# Reshaping a nanobody against a Sporocytophaga protein

The nanobody covered a largely hydrophobic surface on its target, a phosphoglycerate mutase family protein from Sporocytophaga myxococcoides. Phenylalanine-rich strands lay beside a patch of leucine and isoleucine, with polar residues in the nearby loops. All structures and binding outcomes here were predicted by computer, and none was measured in an experiment.

Target sequence: MYIVRHGETDYNACHILQGSGVDLGLNEKGLLQSQNFYEFYKSIPFTKIYTSILKRSIQSVDLFIKWGISHEAYIELNEISYGIYDGVKSSIEPEGLYKKLTQKWNEGNMDAKLPDGESPIDVRDRIRPFLQHLIHDVTDEYILICIHGRVMRILLATLIELDLIDMNLFNHSNMGLYVVKYRSPFFCFEKFNDLTHLQVHPFDS

Starting nanobody: QVQLVETGGGLVQPGGSLRLSCTASGFDFSLFLMTWYRQAPGKQRELVAVINNDGSSSNYTDSVRGRFTISRDNTKNMVYLQMNSLKPEDTAVYYCNVPGSKSWGQGTQVTVSS

In silico complex, binder last:
Amino acid sequence: MYIVRHGETDYNACHILQGSGVDLGLNEKGLLQSQNFYEFYKSIPFTKIYTSILKRSIQSVDLFIKWGISHEAYIELNEISYGIYDGVKSSIEPEGLYKKLTQKWNEGNMDAKLPDGESPIDVRDRIRPFLQHLIHDVTDEYILICIHGRVMRILLATLIELDLIDMNLFNHSNMGLYVVKYRSPFFCFEKFNDLTHLQVHPFDS
Amino acid sequence: QVQLVETGGGLVQPGGSLRLSCTASGFDFSLFLMTWYRQAPGKQRELVAVINNDGSSSNYTDSVRGRFTISRDNTKNMVYLQMNSLKPEDTAVYYCNVPGSKSWGQGTQVTVSS
């Protein structure tokens, strides 16, 4: 499984909370990141693509989709919802609210969420059917999954049966790549937030 | 059966260094991620560091970043934790593991005493 976080958006560049309530597309840097990813991995014989339904997810792998690779978009793969704070600048969101939320998660309170938002447990519970489908029903050898930062952490922790408190083990970057295979009795990681494909075309600001 | 044996703990002064070792058996070591955890008295186990299968990528919890270095030797089935600039808050029992395993070693005690 090739699992990648979507390319950069203007909200990433401006540190704005970008959960499931935001459907912003890639900025110019994000489009370049997605092109660099395609050029580096276009020789991998992908036969299936999974994305969220959010624009930034689909756009990040659009070059693969345009080559006719089967694509399925899942709402279950959407980013965590920050509820009424989706689209709020981090400098405008009270400095305490997001920090207090992430501190509660780091302390093991995985039910904590912003008003009308989701907790890590809520996200885990909605991605489990997708993961069961992937493990038991999908026979494709090379699959590409494009998702979001928080949901990637939760998905990877859930896949390898870590407690959600340890989800921050999995760093994420725009177009950062995890490559995961099952090798009995455990999952192995061939790539771990790999950015090599972005370094092939070093464009200064 | 997965077996994990941690060694190299001890008593050290603040600012000192220790190198922990973990011998792993019962699985194909070179295929998998390896982790170090620590558990201080009365606290929950906390992830410290992770290294991928070939040692090319690693990550750390913020409290140890820049001070601790995880490494591995796939020819010896060993994972290491080099701990530099030790602080009293690093005092804990240290454990290695492989993600997905429910088996734990006995751990190795690290005590940083001022």
């Amino acid at each position: 499984m090739y699992i990648v976080r979507h390319g950069e958006t203007d909200y990433n560049a401006c540190h704005i909370l970008q959960g499931s309530g935001v459907d912003l597309g890639l900025n110019e840097k994000g489009l370049l990141q997605s092109q660099n990813f395609y050029e580096f991995y276009k020789s991998i014989p992908f036969t299936k693509i999974y994305t969220s339904i959010l624009k930034r997810s689909i756009q990040s792998v659009d070059l693969f989709i345009k080559w006719g690779i089967s694509h399925e978009a899942y709402i279950e793969l959407n980013e965590i919802s920050y509820g009424i704070y989706d689209g709020v600048k981090s400098s405008i969101e009270p400095e305490g609210l997001y920090k207090k939320l992430t501190q509660k998660w780091n302390e093991g309170n995985m039910d904590a969420k912003l008003p009308d938002g989701e907790s890590p447990i809520d996200v885990r519970d909605r991605i489990r059917p997708f993961l069961q489908h992937l493990i038991h029903d999908v026979t494709d050898e090379y699959i590409l999954i494009c998702i979001h930062g928080r949901v990637m952490r939760i998905l990877l922790a859930t896949l390898i049966e870590l407690d959600l408190i340890d989800m921050n083990l999995f760093n994420h970057s725009n177009m950062g790549l995890y490559v995961v295979k099952y090798r009995s009795p455990f999952f192995c990681f061939e790539k771990f937030n790999d950015l090599t494909h972005l370094q092939v075309h070093p464009f200064d600001s | 059966q997965v077996q994990l044996v941690e060694t190299g703990g001890g008593l050290v002064q603040p600012g000192g260094s220790l190198r922990l070792s973990c011998t792993a058996s019962g699985f194909d070591f070179s295929l998998f991620l390896m982790t170090w955890y620590r558990q201080a008295p009365g606290k929950q186990r906390e992830l410290v560091a992770v290294i991928n299968n070939d040692g090319s990528s690693s990550n750390y919890t913020d409290s140890v970043r820049g001070r601790f270095t995880i490494s591995r030797d796939n020819t010896k089935n060993m994972v290491y934790l080099q701990m530099n600039s030790l602080k009293p808050e690093d005092t804990a029992v240290y454990y290695c593991n492989v993600p997905g395993s429910k088996s734990w070693g006995q751990g190795t005690q690290v005590t940083v005493s001022s």

Numbering is sequential along each chain, without an antibody scheme. Among the binder's three variable loops, CDR1 initially lay against the target's strands around Phe186, CDR2 met target Leu169 and Asn171, and CDR3 touched target Ile160 and Phe186. Each mutant was made from, and compared with, the best design so far, called the parent.

## The three loops on the starting surface

With Phe32→Trp and Pro99→Lys together, predicted binding was much weaker. Binder Phe32 had rested against target Arg183, Phe186, Phe187 and Cys188, and Pro99 against target Ile160. The mutant could not be placed reliably. A larger ring or a charge near hydrophobic residues could each have been responsible.

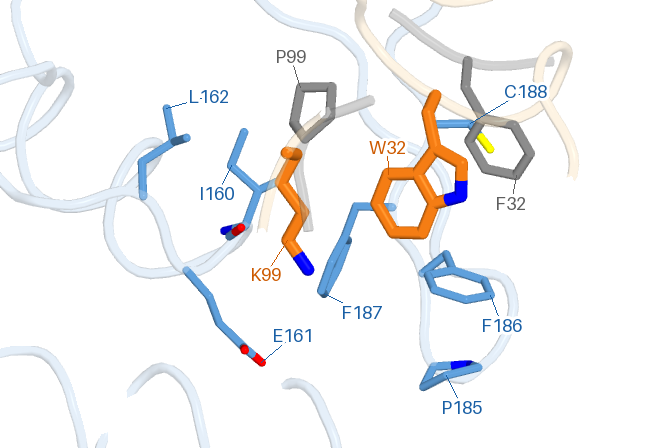
Phe32→Trp and Pro99→Lys near target Ile160 and Phe186, with old side chains gray, new ones orange and target residues blue. Throughout, dashed lines are the polar contacts of just the one model drawn; a bond that most other predictions lack is treated as absent in the text.

The mutant carrying Leu31→Gln and Ser57→Arg was expected to be a weaker binder. Binder Leu31 had only grazed target Arg183 and Cys188, as Ser57 had target Phe192. Those light contacts did not explain the loss, and the new arrangement was uncertain.

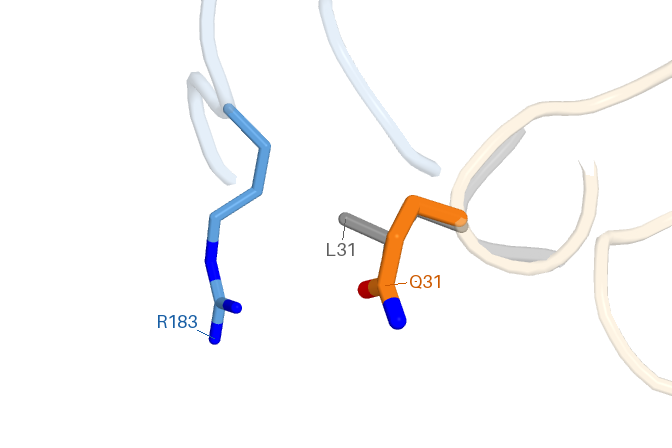
Leu31→Gln near target Arg183, overlaid on the parent's pose.

Pairing Pro99→Ile with Gly100→Phe weakened predicted binding. In the parent, Pro99 leaned on target Ile160, while Gly100 brushed that residue and target Phe186. No dependable complex emerged. Proline restricts a backbone and glycine frees it, so replacing both may have reshaped CDR3.

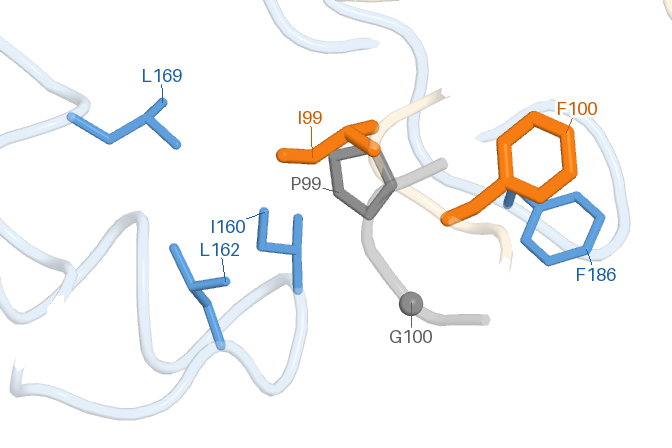
Pro99→Ile and Gly100→Phe beside target Ile160, Leu162 and Phe186.

Gly100→Phe with Ser101→Thr also gave weaker predicted binding. Binder Ser101 had lain against target Phe186, but the mutant's contacts could not be assigned with confidence. The recurring Gly100 swap was a suspect, although it was not tested alone.

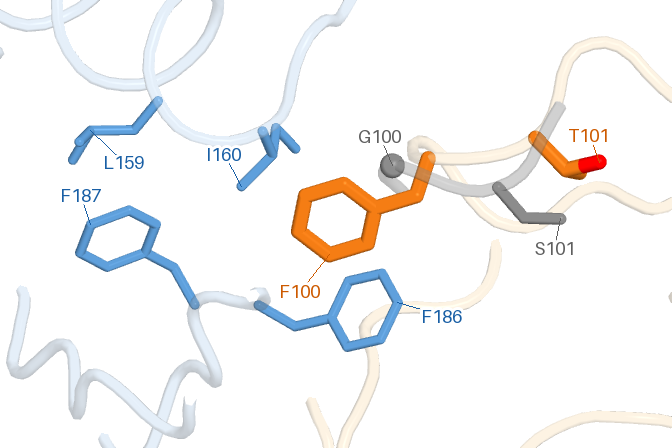
Gly100→Phe and Ser101→Thr beside target Ile160 and Phe186.

## CDR2 at target Phe192, CDR3 at target Ile160

Asn52→Ile and Ser57→Tyr together made predicted binding stronger, and this mutant became the parent. Binder Asn52 had lacked a steady partner, and Ser57 had hardly reached target Phe192. Both new side chains settled against that ring, and Tyr57 hydrogen-bonded to target Asn171. Covering an aromatic surface plausibly helped, though neither swap could be credited separately.

Elsewhere, binder Pro99 reached target Leu162, and Gly100 formed a backbone-to-backbone hydrogen bond with target Ile160. Binder Leu33 left target Phe192, and Asn59 lost its bond to the backbone of target Leu169.

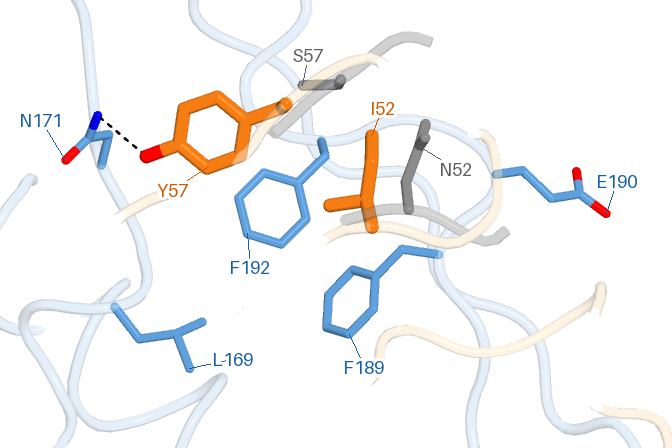
Asn52→Ile and Ser57→Tyr near target Asn171 and Phe192.

After Gly100→Tyr, predicted binding was weaker. In place of glycine's backbone bond, the tyrosine hydrogen-bonded to the target backbone at Leu159 and Phe187 and pressed against Ile160, Glu161 and Phe186. Other gains included a salt bridge from binder Lys102 to target Asp163. However, binder Val2 and Phe27 lost target Phe186, and Phe32 lost target Arg183. Making room for the ring apparently cost more than it returned.

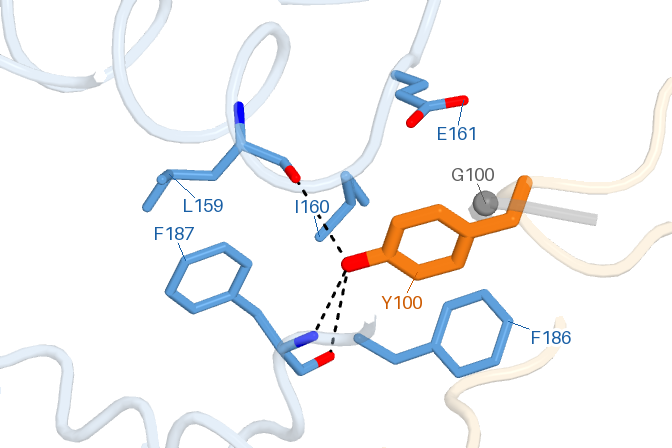
Gly100→Tyr among target Leu159, Ile160, Phe186 and Phe187.

Tyr57→Asn with Pro99→Ala weakened predicted binding. Binder Asn57 gave up tyrosine's hold on target Phe192 and its hydrogen bond, only skimming target Leu169 and Asn171. Binder Ala99 scarcely reached target Ile160 and Leu162, where proline had rested. Either loss could have mattered.

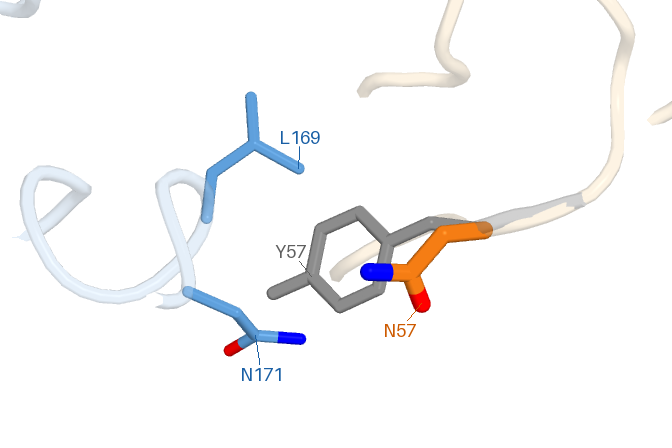
Tyr57→Asn near target Leu169 and Asn171, with the parent overlaid on the mutant's pose.

The Gly100→Leu mutant was expected to be a far weaker binder. Where glycine had bonded to the backbone of target Ile160, leucine yielded no trustworthy placement. Together with the aromatic swaps, this suggested that the position needed glycine's small size or flexibility.

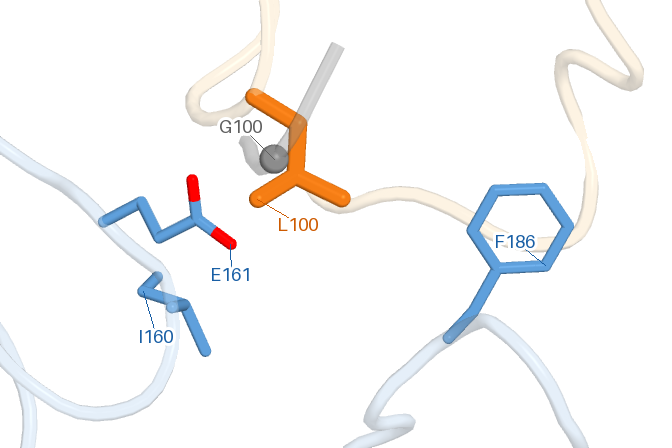
Gly100→Leu beside target Ile160, Glu161 and Phe186.

## Along the target's strands

Phe32→Tyr with Tyr57→Asn left predicted binding about the same, so the parent was kept. Binder Tyr32 retained most of phenylalanine's packing and hydrogen-bonded to the target backbone at Arg183 and Ser184. Binder Asn57 lost the bond to target Asn171 but touched Phe192 and bonded to its backbone. CDR3 lost contacts while binder Asn59 regained its backbone partner, so gains and losses may have cancelled.

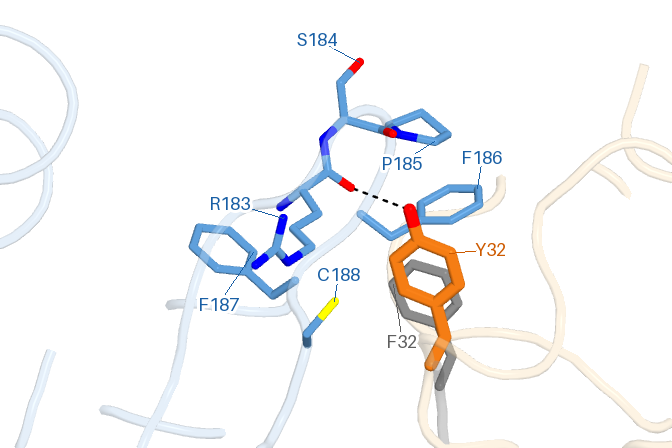
Phe32→Tyr beside target Arg183, Ser184 and Phe186.

With Phe32→Gln, predicted binding was weaker. Glutamine kept only target Phe186, and binder Pro99 lost target Leu162. The flexible amide seemed a poor substitute for a broad ring when nothing compensated elsewhere.

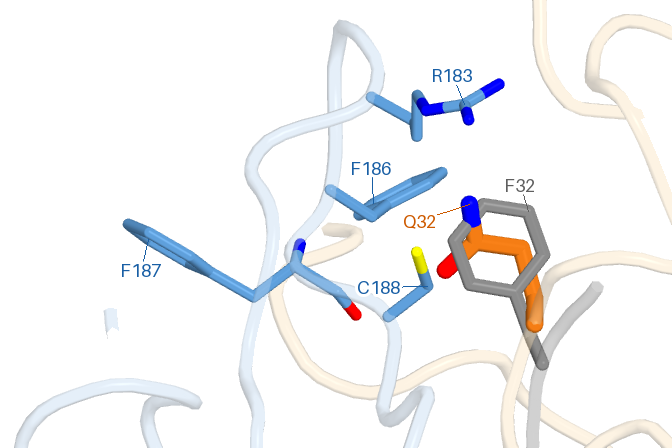
Phe32→Gln near target Arg183, Phe186 and Cys188.

Leu33→Phe was expected to produce a weaker binder. Leucine had nestled against target Phe189, whereas the mutant had no reliable pose. Crowding was a possible cause.

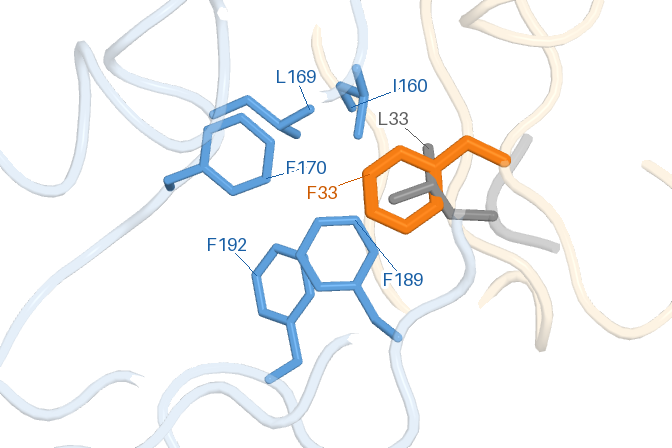
Leu33→Phe near target Phe189 and Phe192.

Combining Ile52→Phe with Pro99→Ala gave weaker predicted binding. Binder Phe52 spread beyond target Phe192 to Phe189, Glu190 and Lys191, but Ala99 made only glancing contact with target Ile160 and Phe186. Alanine may have been the liability, though the pairing left this open.

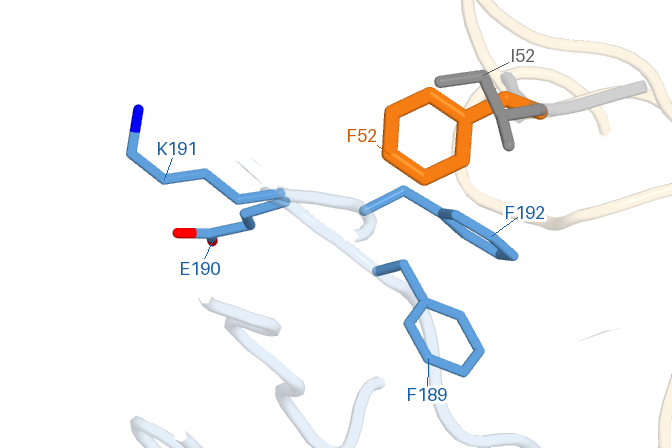
Ile52→Phe along target Phe189, Glu190, Lys191 and Phe192.

## Around target Leu169 and Phe186

Val50→Trp strengthened predicted binding and was carried forward. Like valine, tryptophan lay against target Leu169, perhaps covering it more fully. Binder Tyr37 gained packing against target Asp166, Leu33 shifted from target Phe189 to Phe192, and Pro99 lost target Leu162.

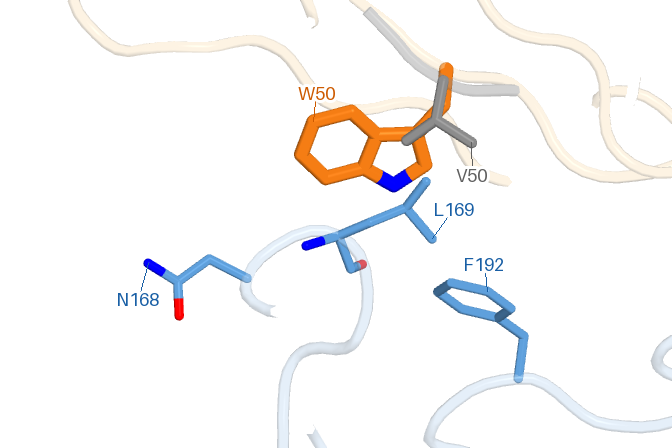
Val50→Trp beside target Asn168, Leu169 and Phe192.

With Phe27→Trp, predicted binding was weaker. Either ring met target Phe186, but binder Leu31 lost target Arg183, and Lys102 lost a salt bridge to target Glu161. The extra bulk may have displaced its neighbours.

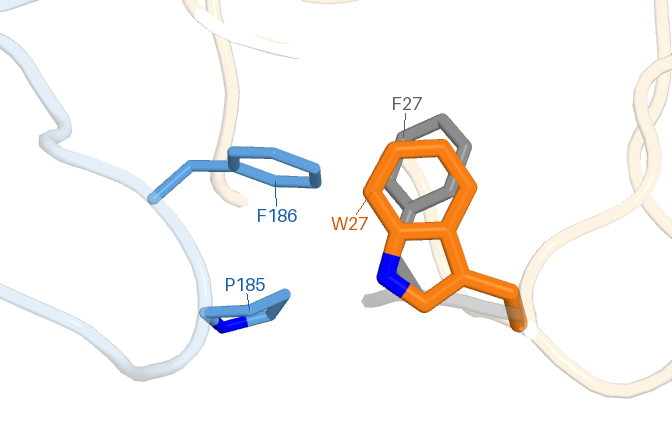
Phe27→Trp near target Pro185 and Phe186.

The Ser101→Val mutant was expected to bind much more weakly. Valine still touched target Phe186, yet binder Val98 came away from that ring and Phe32 from target Arg183. A branched side chain possibly disturbed a tight fit.

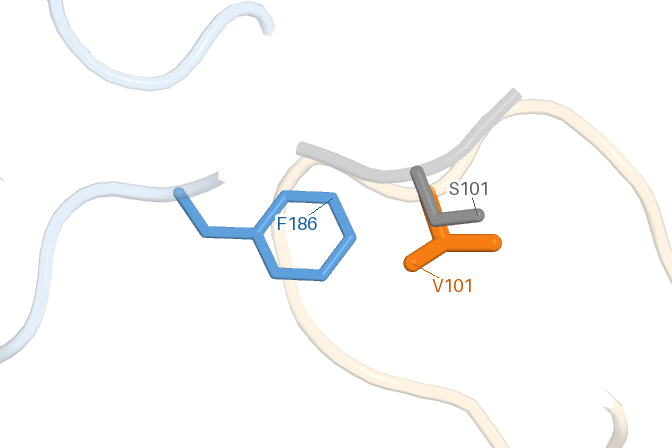
Ser101→Val beside target Phe186.

Phe32→Arg made little difference to predicted binding and was not retained. Arginine kept only target Phe186, which binder Val2 and Phe27 lost, and Leu33 left target Phe192. Apparently in compensation, binder Ile52 and Asn53 engaged target Phe189, and Pro99 regained target Leu162.

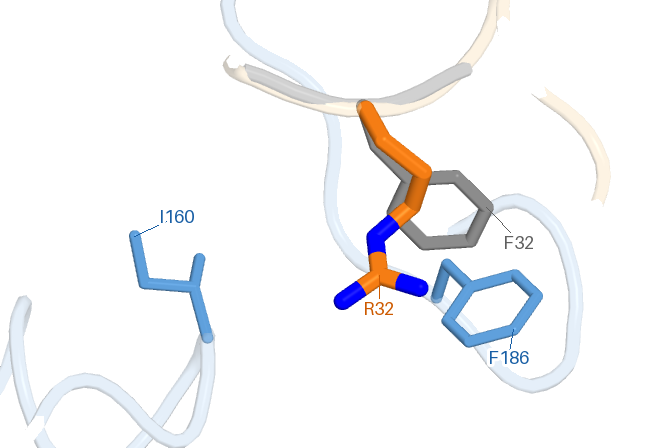
Phe32→Arg near target Ile160 and Phe186, with the parent overlaid on the mutant's pose.

Pro99→Leu gave stronger predicted binding and a new parent. Proline had touched only target Ile160, while leucine also reached Leu162, Leu169 and Phe170. Filling this hydrophobic patch probably outweighed the lost salt bridge between binder Lys102 and target Glu161.

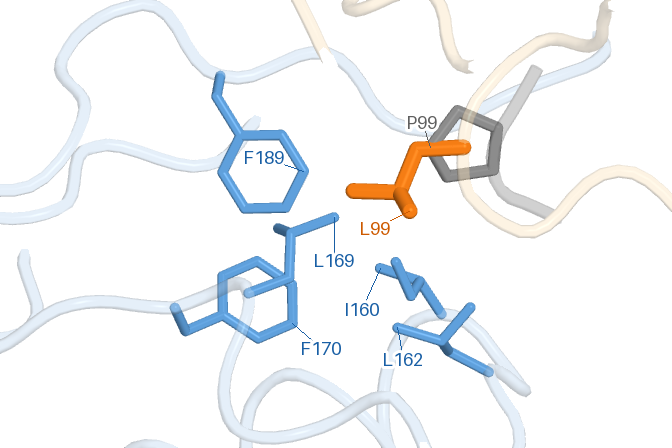
Pro99→Leu among target Ile160, Leu162, Leu169 and Phe170.

Phe32→Val weakened predicted binding. Of the ring's partners, valine reached only target Phe186. New contacts from binder Leu31 to target Cys188 and from binder Leu33 to target Phe189 seemed insufficient to compensate.

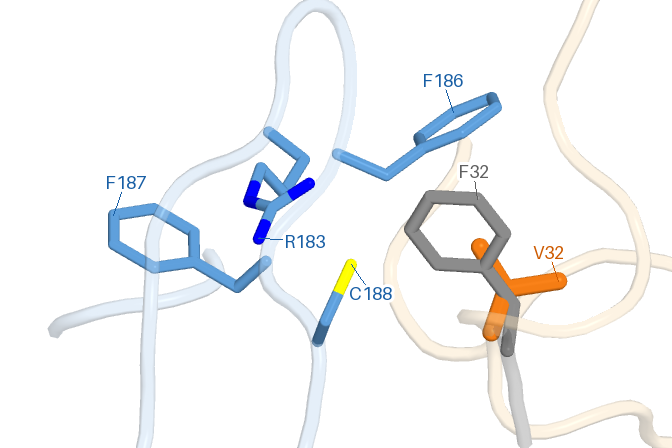
Phe32→Val near target Arg183, Phe186, Phe187 and Cys188.

## The whole interface

The best design carried Val50→Trp, Asn52→Ile, Ser57→Tyr and Pro99→Leu. Its interface was modelled confidently, and it was expected to be a far stronger binder than the starting nanobody.

Final sequence: QVQLVETGGGLVQPGGSLRLSCTASGFDFSLFLMTWYRQAPGKQRELVAWIINDGSYSNYTDSVRGRFTISRDNTKNMVYLQMNSLKPEDTAVYYCNVLGSKSWGQGTQVTVSS

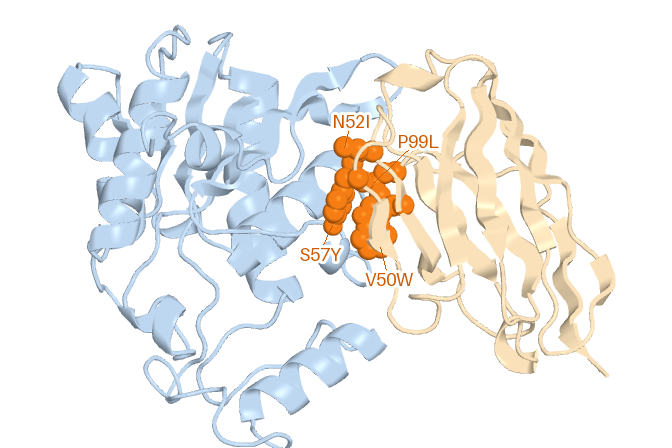
The final complex, with the target pale blue, the binder pale orange and the changed side chains as orange spheres.

The predictions favored fuller hydrophobic coverage: binder Leu99 in the patch around target Ile160, binder Trp50 over target Leu169, and the binder's Ile52 and Tyr57 pair on target Phe192, with a hydrogen bond to target Asn171. Binder framework residues Tyr37 and Leu47 held target Asp166.

Around target Phe186, they favored keeping the binder's existing arrangement of Val2, Phe27, Phe32, Val98 and Ser101. Position 32 suited a broad ring, though arginine was tolerated where glutamine and valine were not. The binder changes to avoid were bulk at Gly100, branching at Ser101 and larger aromatic side chains at 27 or 33.